# Designing an antibody against an AlpA family phage regulatory protein

The target is an AlpA family phage regulatory protein, or possibly one domain of it. The site combines helical surface with neighboring loops, and the binder is an antibody Fv.

Target sequence: MTNEDVFRTRYVTAGEVQKRVRVSRAAISNAVKLGKFPKPLDLDEVISIWNREDVEQAIRDWAKAVETRRK

Starting design: VH: EVQLVESGGGLVQPGGSLRLSCAASGFSILEDGIHWVRQAPGKGLEWVAYILSIVGKTSYADSVKGRFTISADTSKNTAYLQMNSLRAEDTAVYYCARGPSSSNGGFAYWGQGTLVTVSS VL: DIQMTQSPSSLSASVGDRVTITCRASQSIGNRLAWYQQKPGKAPKLLIYSATSLQSGVPSRFSGSRSGTDFTLTISSLQPEDFATYYCQQFDSSRLRATFGQGTKVEIK

A model of the two together, with the target as the first chain:
């Protein structure tokens, strides 16, 4: 199992959140600031990750809410 | 079977150095991190340091920052705690524990501990 | 850093008693709290994780609860093997830092 495989299994990037929820990076940052989305681990000034188990339900709930509003 | 085995404890003079090892089996320390937790005689548990190897991040309690260095050799599945500038208050049993990838997980797996005594 | 204030520091109880131990976090930590039991000369044993989830192999007389930043470990009917020291602990995966409470020693009355 490669390091990339381990990373993808255990962690979620902001890019993955964007794709799954269908919101902007700015929306993610704002939701974190407001306490509506879990805080990330920041690897540097531009890369944020979340533990997959910690964020999975929040992603699913938010994606469902976004889909409902788009109707 | 998940196991963690600490080694490297002993008697050391103030200002001295010691390196502890935490040999892990039954899981990859690349996937889950390793915590060091210490307990002074008759006292409570004190978190010391953490390494998350998959992203190359470490963290330290303020009481040891600048003196202790946590590291890992993932090819040996072993974490290390390099302790420099040791003080009497560093005297403790040092445990390593498997750090789950989730904040909601507890430390279910601990080593047996290794005693470090800092004394003249 | 998040401070975990545990109370009481010790208590005396009899077999069969209901025992409660509390921890207060200095700021919101959600459900990111674990409880441990420790006996002399042994490593800590995980009892409760995620504030309320019972670890596999832990007797059902142990339970955890949360109200805001206040967390409670309850032993519904104390058994002889439950005389030990108990610790609460938080870990923040966004900062990679953990904190333990000061401990509560449960002694025979």
């Amino acid at each position: 199992m490669t390091n990339e495989d381990v990373f993808r299994t255990r962690y979620v990037t902001a890019g993955e959140v964007q794709k799954r929820v269908r919101v902007s990076r700015a929306a993610i940052s704002n939701a974190v600031k407001l306490g509506k989305f879990p805080k990330p681990l920041d690897l540097d000034e531009v890369i944020s990750i979340w533990n997959r188990e910690d964020v999975e339900q929040a992603i699913r709930d938010w994606a469902k809410a976004v889909e409902t509003r788009r109707k | 079977e998940v196991q963690l085995v600490e080694s490297g404890g002993g008697l050391v003079q103030p200002g001295g150095s010691l390196r502890l090892s935490c040999a892990a089996s039954g899981f990859s320390i690349l996937e889950d991190g390793i915590h060091w937790v210490r307990q002074a005689p008759g006292k409570g548990l004190e978190w010391v340091a953490y390494i998350l190897s998959i992203v190359g991040k470490t963290s330290y309690a303020d009481s040891v920052k600048g003196r202790f260095t946590i590291s890992a050799d993932t090819s040996k599945n072993t974490a290390y705690l390099q302790m420099n500038s040791l003080r009497a208050e560093d005297t403790a049993v040092y445990y390593c524990a498997r750090g789950p990838s989730s904040s909601n997980g507890g430390f279910a797996y601990w080593g047996q501990g290794t005693l470090v005594t800092v004394s003249s | 850093d998040i401070q975990m204030t545990q109370s009481p520091s010790s208590l005396s109880a009899s077999v069969g008693d209901r025992v409660t131990i509390t921890c207060r976090a200095s700021q919101s930590i959600g459900n990111r709290l674990a409880w441990y039991q420790q006996k002399p000369g042994k490593a800590p044993k995980l009892l409760i994780y995620s504030a309320t989830s019972l670890q596999s192999g832990v007797p059902s007389r142990f339970s955890g609860s949360r109200s805001g930043t206040d967390f409670t470990l309850t032993i519904s009917s104390l058994q002889p093997e439950d005389f030990a020291t108990y610790y609460c602990q938080q870990f923040d995966s966004s900062r990679l830092r953990a904190t333990f409470g000061q401990g509560t020693k449960v002694e025979i009355k």

Target residues N3, V6, F7, R10 and D54 lie in helices, while Y11, P38 through L43, I49 and N51 lie in loops. Binder residues carry H: for the heavy chain or L: for the light, numbered sequentially along each. All structures and changes in binding here are computed, and none is measured.

## The third loop of each chain

What happens with S to T at position H:101 and L to V at position L:96?

The candidate scores above the starting design, and both replacements are kept. The start has no reliably modelled placement on the target. Now H:T101, in CDR-H3, rests against R10 and hydrogen-bonds to E53, while L:V96, in CDR-L3, grazes L41 and D42. Neither can be credited alone.

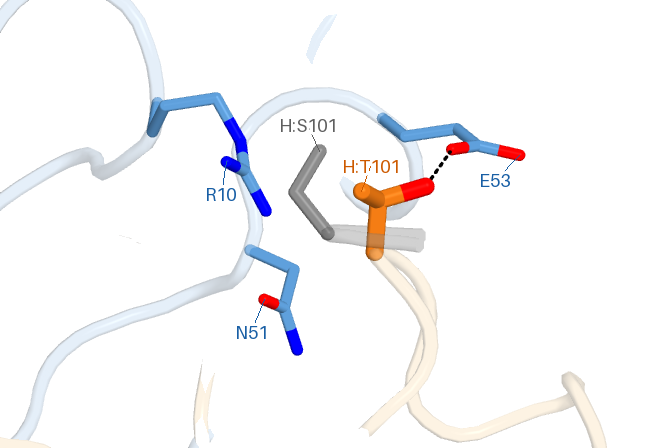
S to T at position H:101 near R10, N51 and E53, with the old side chain gray, the new one orange and target residues blue. These views use one predicted model apiece and draw its polar contacts as dashes; only those that persist from model to model count as bonds in the text.

## The first loop of each chain

How does L to F at position H:30 fare alongside R to K at position L:32?

The pair is predicted to weaken binding and is dropped. Previously H:L30, in CDR-H1, lay against N3, and L:R32, in CDR-L1, sat near the similarly positive K39. The candidate cannot be placed reliably. Phenylalanine adds bulk and lysine retains the charge, but their effects are inseparable here.

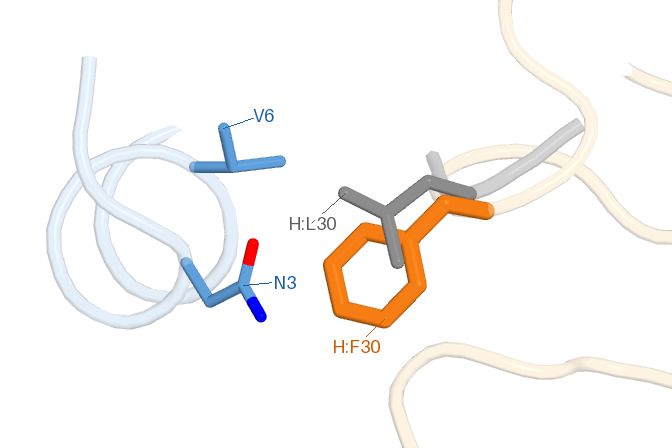
L to F at position H:30, with N3 and V6.

What about R to Y at position L:32?

This scores above the best design so far and is carried forward. A neutral ring now lies against K39, probably relieving repulsion while covering the lysine's hydrocarbon stem. L:S93 also gains contact with L41, although H:T101 loses its packing on R10 and its bond to E53.

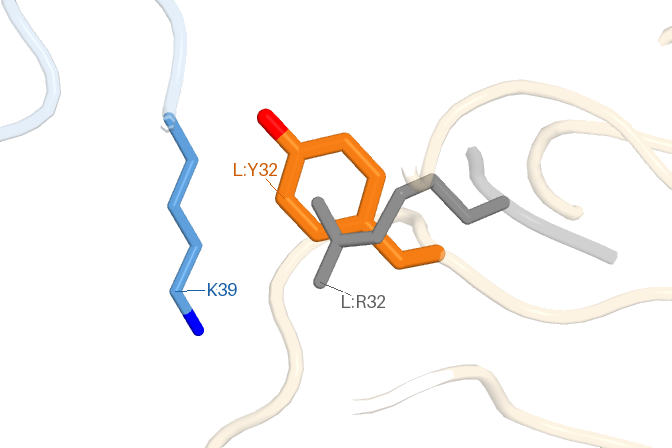
R to Y at position L:32, with K39.

What does L to R at position H:30 do?

It is computed to be strongly unfavorable. Leucine rested on N3, whereas arginine leaves the complex without a dependable model. A long, charged side chain may be a poor match for this end of the helix.

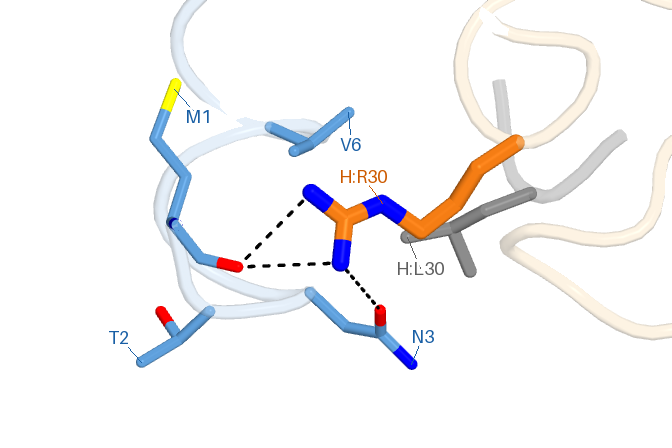
L to R at position H:30, with M1, T2, N3 and V6.

And L to I at position H:30?

The candidate scores far below the best design so far, so leucine stays. Isoleucine lies against V6 in place of N3. H:E31 loses its contact with V6 and its salt bridge to R10, H:I54 leaves Y11, and H:R98 comes near the like charge of R10. Branching closer to the backbone may shift the loop.

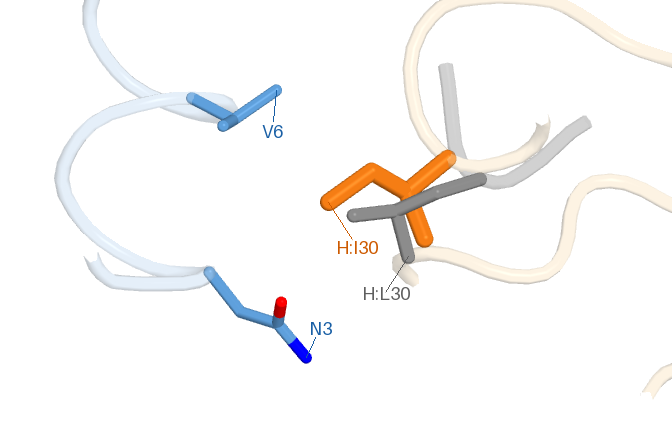
L to I at position H:30, with N3 and V6.

How does E to A at position H:31 turn out?

It is predicted to strengthen binding and is adopted. Glutamate touched V6 and formed a salt bridge with R10. Alanine sits against R10 and preserves the backbone hydrogen bond to Y11, while H:I54 loses contact with N3 and Y11. These contacts do not explain the gain, though a small residue may avoid the cost of partly burying a charge.

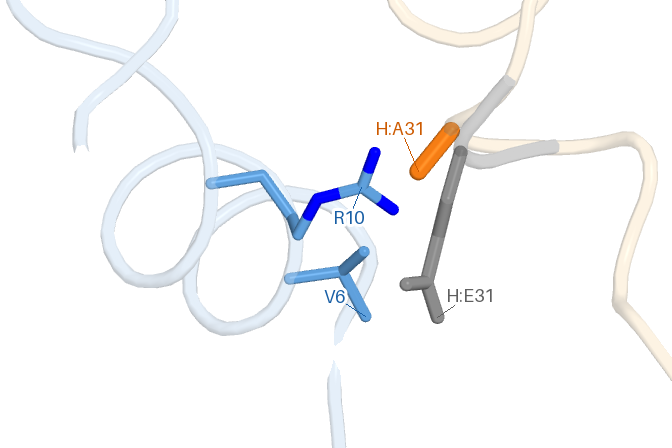
E to A at position H:31, with V6 and R10.

## Around the target's P40 loop

What follows from S to Y at position L:93?

The replacement is computed to be favorable and joins the design. Serine, in CDR-L3, touched L41 and hydrogen-bonded to the backbone of P40 and D42. Tyrosine gives up those bonds but covers both P40 and L41, nonpolar surfaces that plausibly suit a ring.

Elsewhere, H:V55 gains contact with I49 and H:S103 with K39, and H:K57 moves its hydrogen bond from the L43 backbone to that of D42. Bonds from H:T101 to N51 and from L:Y32 to the K39 backbone disappear.

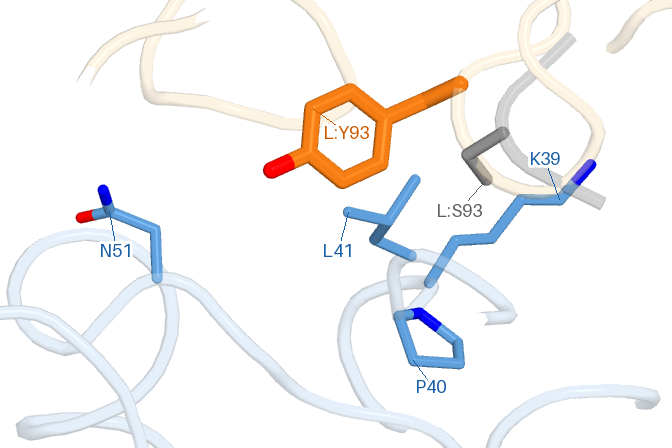
S to Y at position L:93, with K39, P40, L41 and N51.

What is the effect of V to I at position H:55?

Predicted binding weakens sharply, and valine is retained. Both side chains, in CDR-H2, nestle against F7, L43 and I49, but with isoleucine H:K57 no longer rests on L43. The extra carbon may crowd a hydrophobic patch that valine already fills.

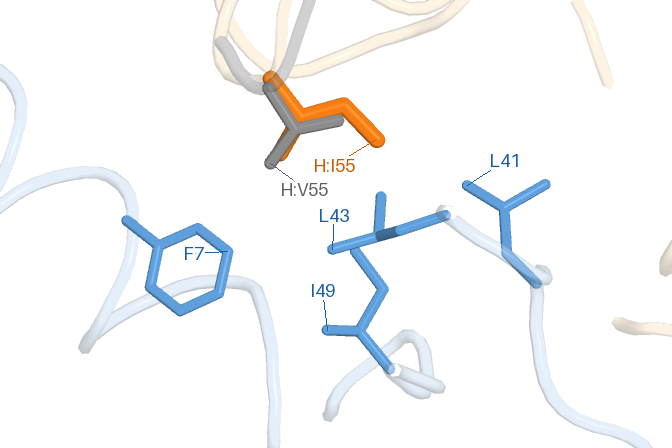
V to I at position H:55, with F7, L41, L43 and I49.

## CDR-H3 and the light chain

Where does T to E at position H:101 lead?

It scores below the best design so far and is discarded. Threonine by now only brushes R10, N51 and D54, and glutamate brushes just the latter two. No salt bridge to R10 forms, and the added negative charge may sit poorly near E53 and D54.

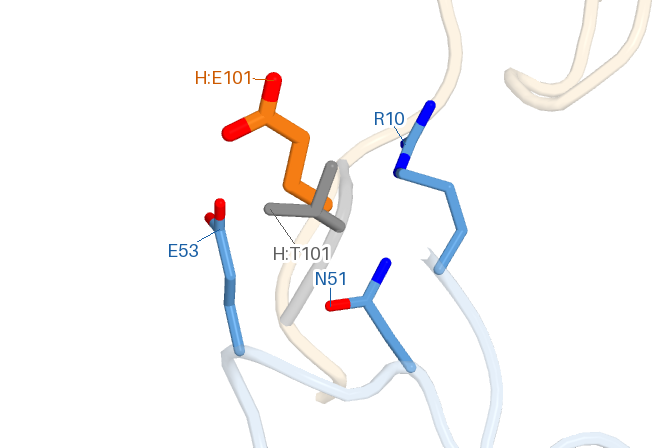
T to E at position H:101, with R10, N51 and E53.

How does Y to F at position L:32 compare?

The change is computed to be unfavorable, so tyrosine remains. Either ring lies against K39. The result suggests that the hydroxyl is useful, but the contacts do not show why.

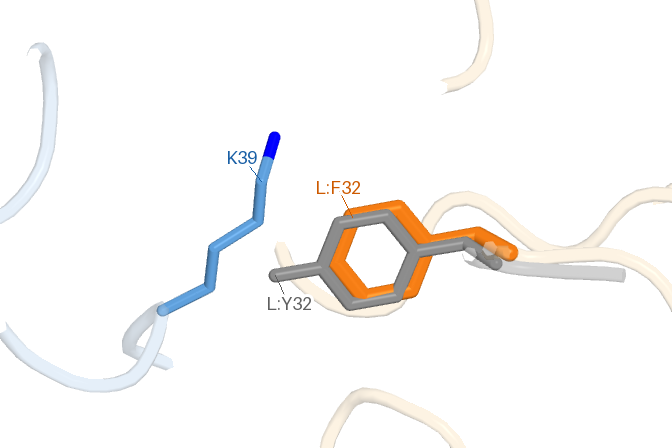
Y to F at position L:32, with K39.

What comes of Y to R at position L:93?

Binding is predicted to weaken, and arginine is not kept. It still covers P40 and L41, and adds hydrogen bonds to N51 and the backbone of P40 and D42. H:T101 regains contacts with R10 and N51, and the H:K57 bond returns from D42 to L43. However, H:S103 leaves K39 and L:S94 loses its bond to P40. As with serine, the hydrogen bonds at this position seem worth less than an aromatic ring.

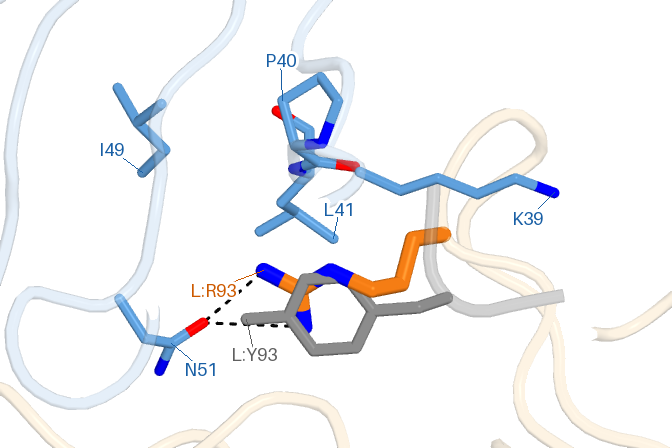
Y to R at position L:93, with K39, P40, L41, I49 and N51.

## CDR-H2 and its neighbors

What if Y to R at position H:50 is combined with S to Q at position L:94?

This candidate scores far below the best design so far and is set aside. H:Y50 skimmed L41, and arginine skims L43. Glutamine preserves serine's bonds to the P40 and D42 backbone and adds contact with K39.

H:L52, H:I54 and H:K57 pick up L43, N3 and E45 respectively, but H:L30 leaves N3 and H:A31 loses R10 and Y11. That weaker hold on the helix may explain the drop, though neither replacement can be singled out.

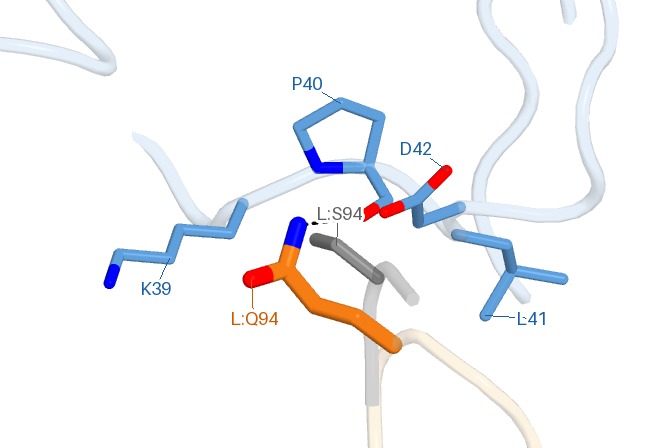
S to Q at position L:94, with K39, P40, L41 and D42.

How do V to I at position H:55 and K to R at position H:57 behave together?

They are computed to be strongly unfavorable, and neither is kept. Isoleucine again meets F7, L43 and I49. Arginine retains lysine's bond to the D42 backbone but lacks its contact with L43. Since isoleucine alone also causes a large drop and removes that contact, arginine's own effect is unclear.

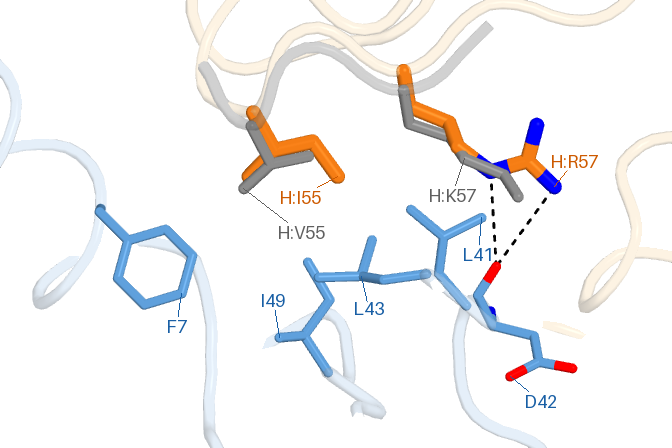
V to I at position H:55 and K to R at position H:57, with F7, L41, D42, L43 and I49.

And K to E at position H:57?

A large loss of binding is predicted, so lysine stays. It bonded to the D42 backbone and lay along L43, whereas the glutamate candidate has no trustworthy placement. Glutamate cannot donate that hydrogen bond and may be repelled by D42.

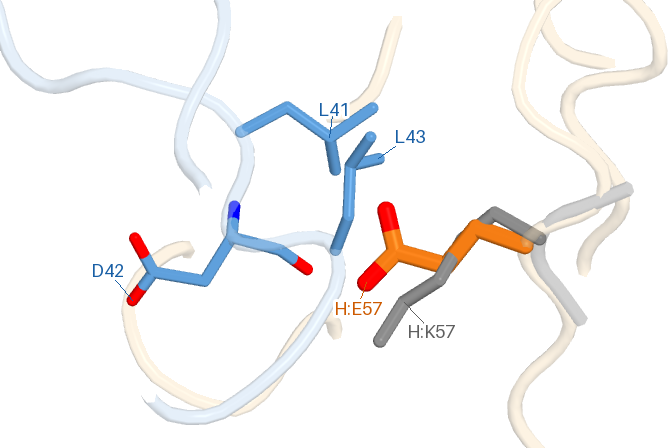
K to E at position H:57, laid onto the earlier design's pose, with L41, D42 and L43.

## Beside R10

What does D to N at position H:32 change?

The candidate scores about level with the best design so far, and aspartate is retained. In CDR-H1, its salt bridge to R10 becomes a hydrogen bond from asparagine, while H:T101 regains its bond to E53. A neutral polar partner appears sufficient for R10 here.

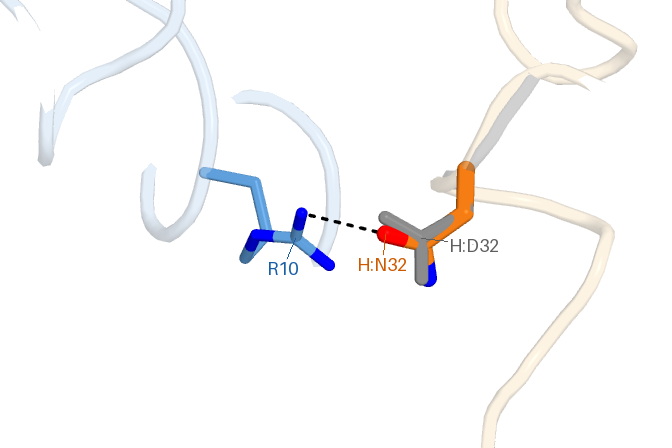
D to N at position H:32, with R10.

## The complete interface

The overall best design carries H:A31, H:T101, L:Y32, L:Y93 and L:V96. It scores far above the start, and its interface is modelled with confidence.

Final design: VH: EVQLVESGGGLVQPGGSLRLSCAASGFSILADGIHWVRQAPGKGLEWVAYILSIVGKTSYADSVKGRFTISADTSKNTAYLQMNSLRAEDTAVYYCARGPTSSNGGFAYWGQGTLVTVSS VL: DIQMTQSPSSLSASVGDRVTITCRASQSIGNYLAWYQQKPGKAPKLLIYSATSLQSGVPSRFSGSRSGTDFTLTISSLQPEDFATYYCQQFDYSRVRATFGQGTKVEIK

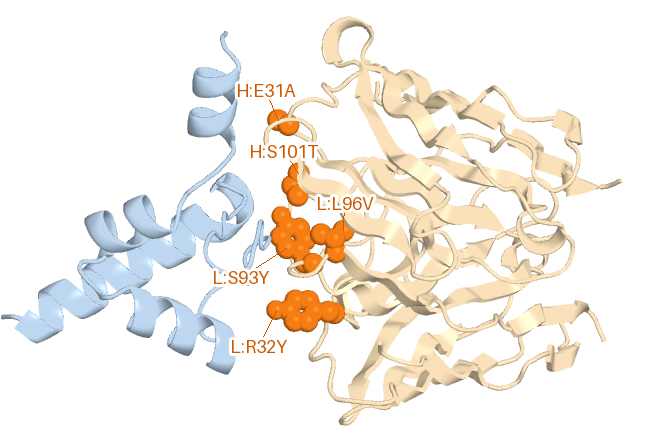
The whole final complex, with the target pale blue, the binder pale orange and side chains that differ from the start as orange spheres.

What does this target want from a binder?

Along the helix, the predictions favor leucine at H:30 against N3 and V6, a small alanine at H:31, and aspartate or asparagine at H:32 facing R10. They favor valine at H:55 against F7, L43 and I49, and lysine at H:57 reaching D42 and L43. Tyrosines are preferred at L:32 against K39 and at L:93 over P40 and L41.

Other modelled contacts are not tested individually: H:L52 meets Y11, H:I54 meets V6 and F7, H:S102 and H:S103 bond to D54, and L:S94 bonds to the P40 and D42 backbone.

The predictions argue against arginine at H:30, L:32 or L:93, glutamate at H:31, H:57 or H:101, and even the modest changes to isoleucine at H:30 or H:55 and to phenylalanine at L:32.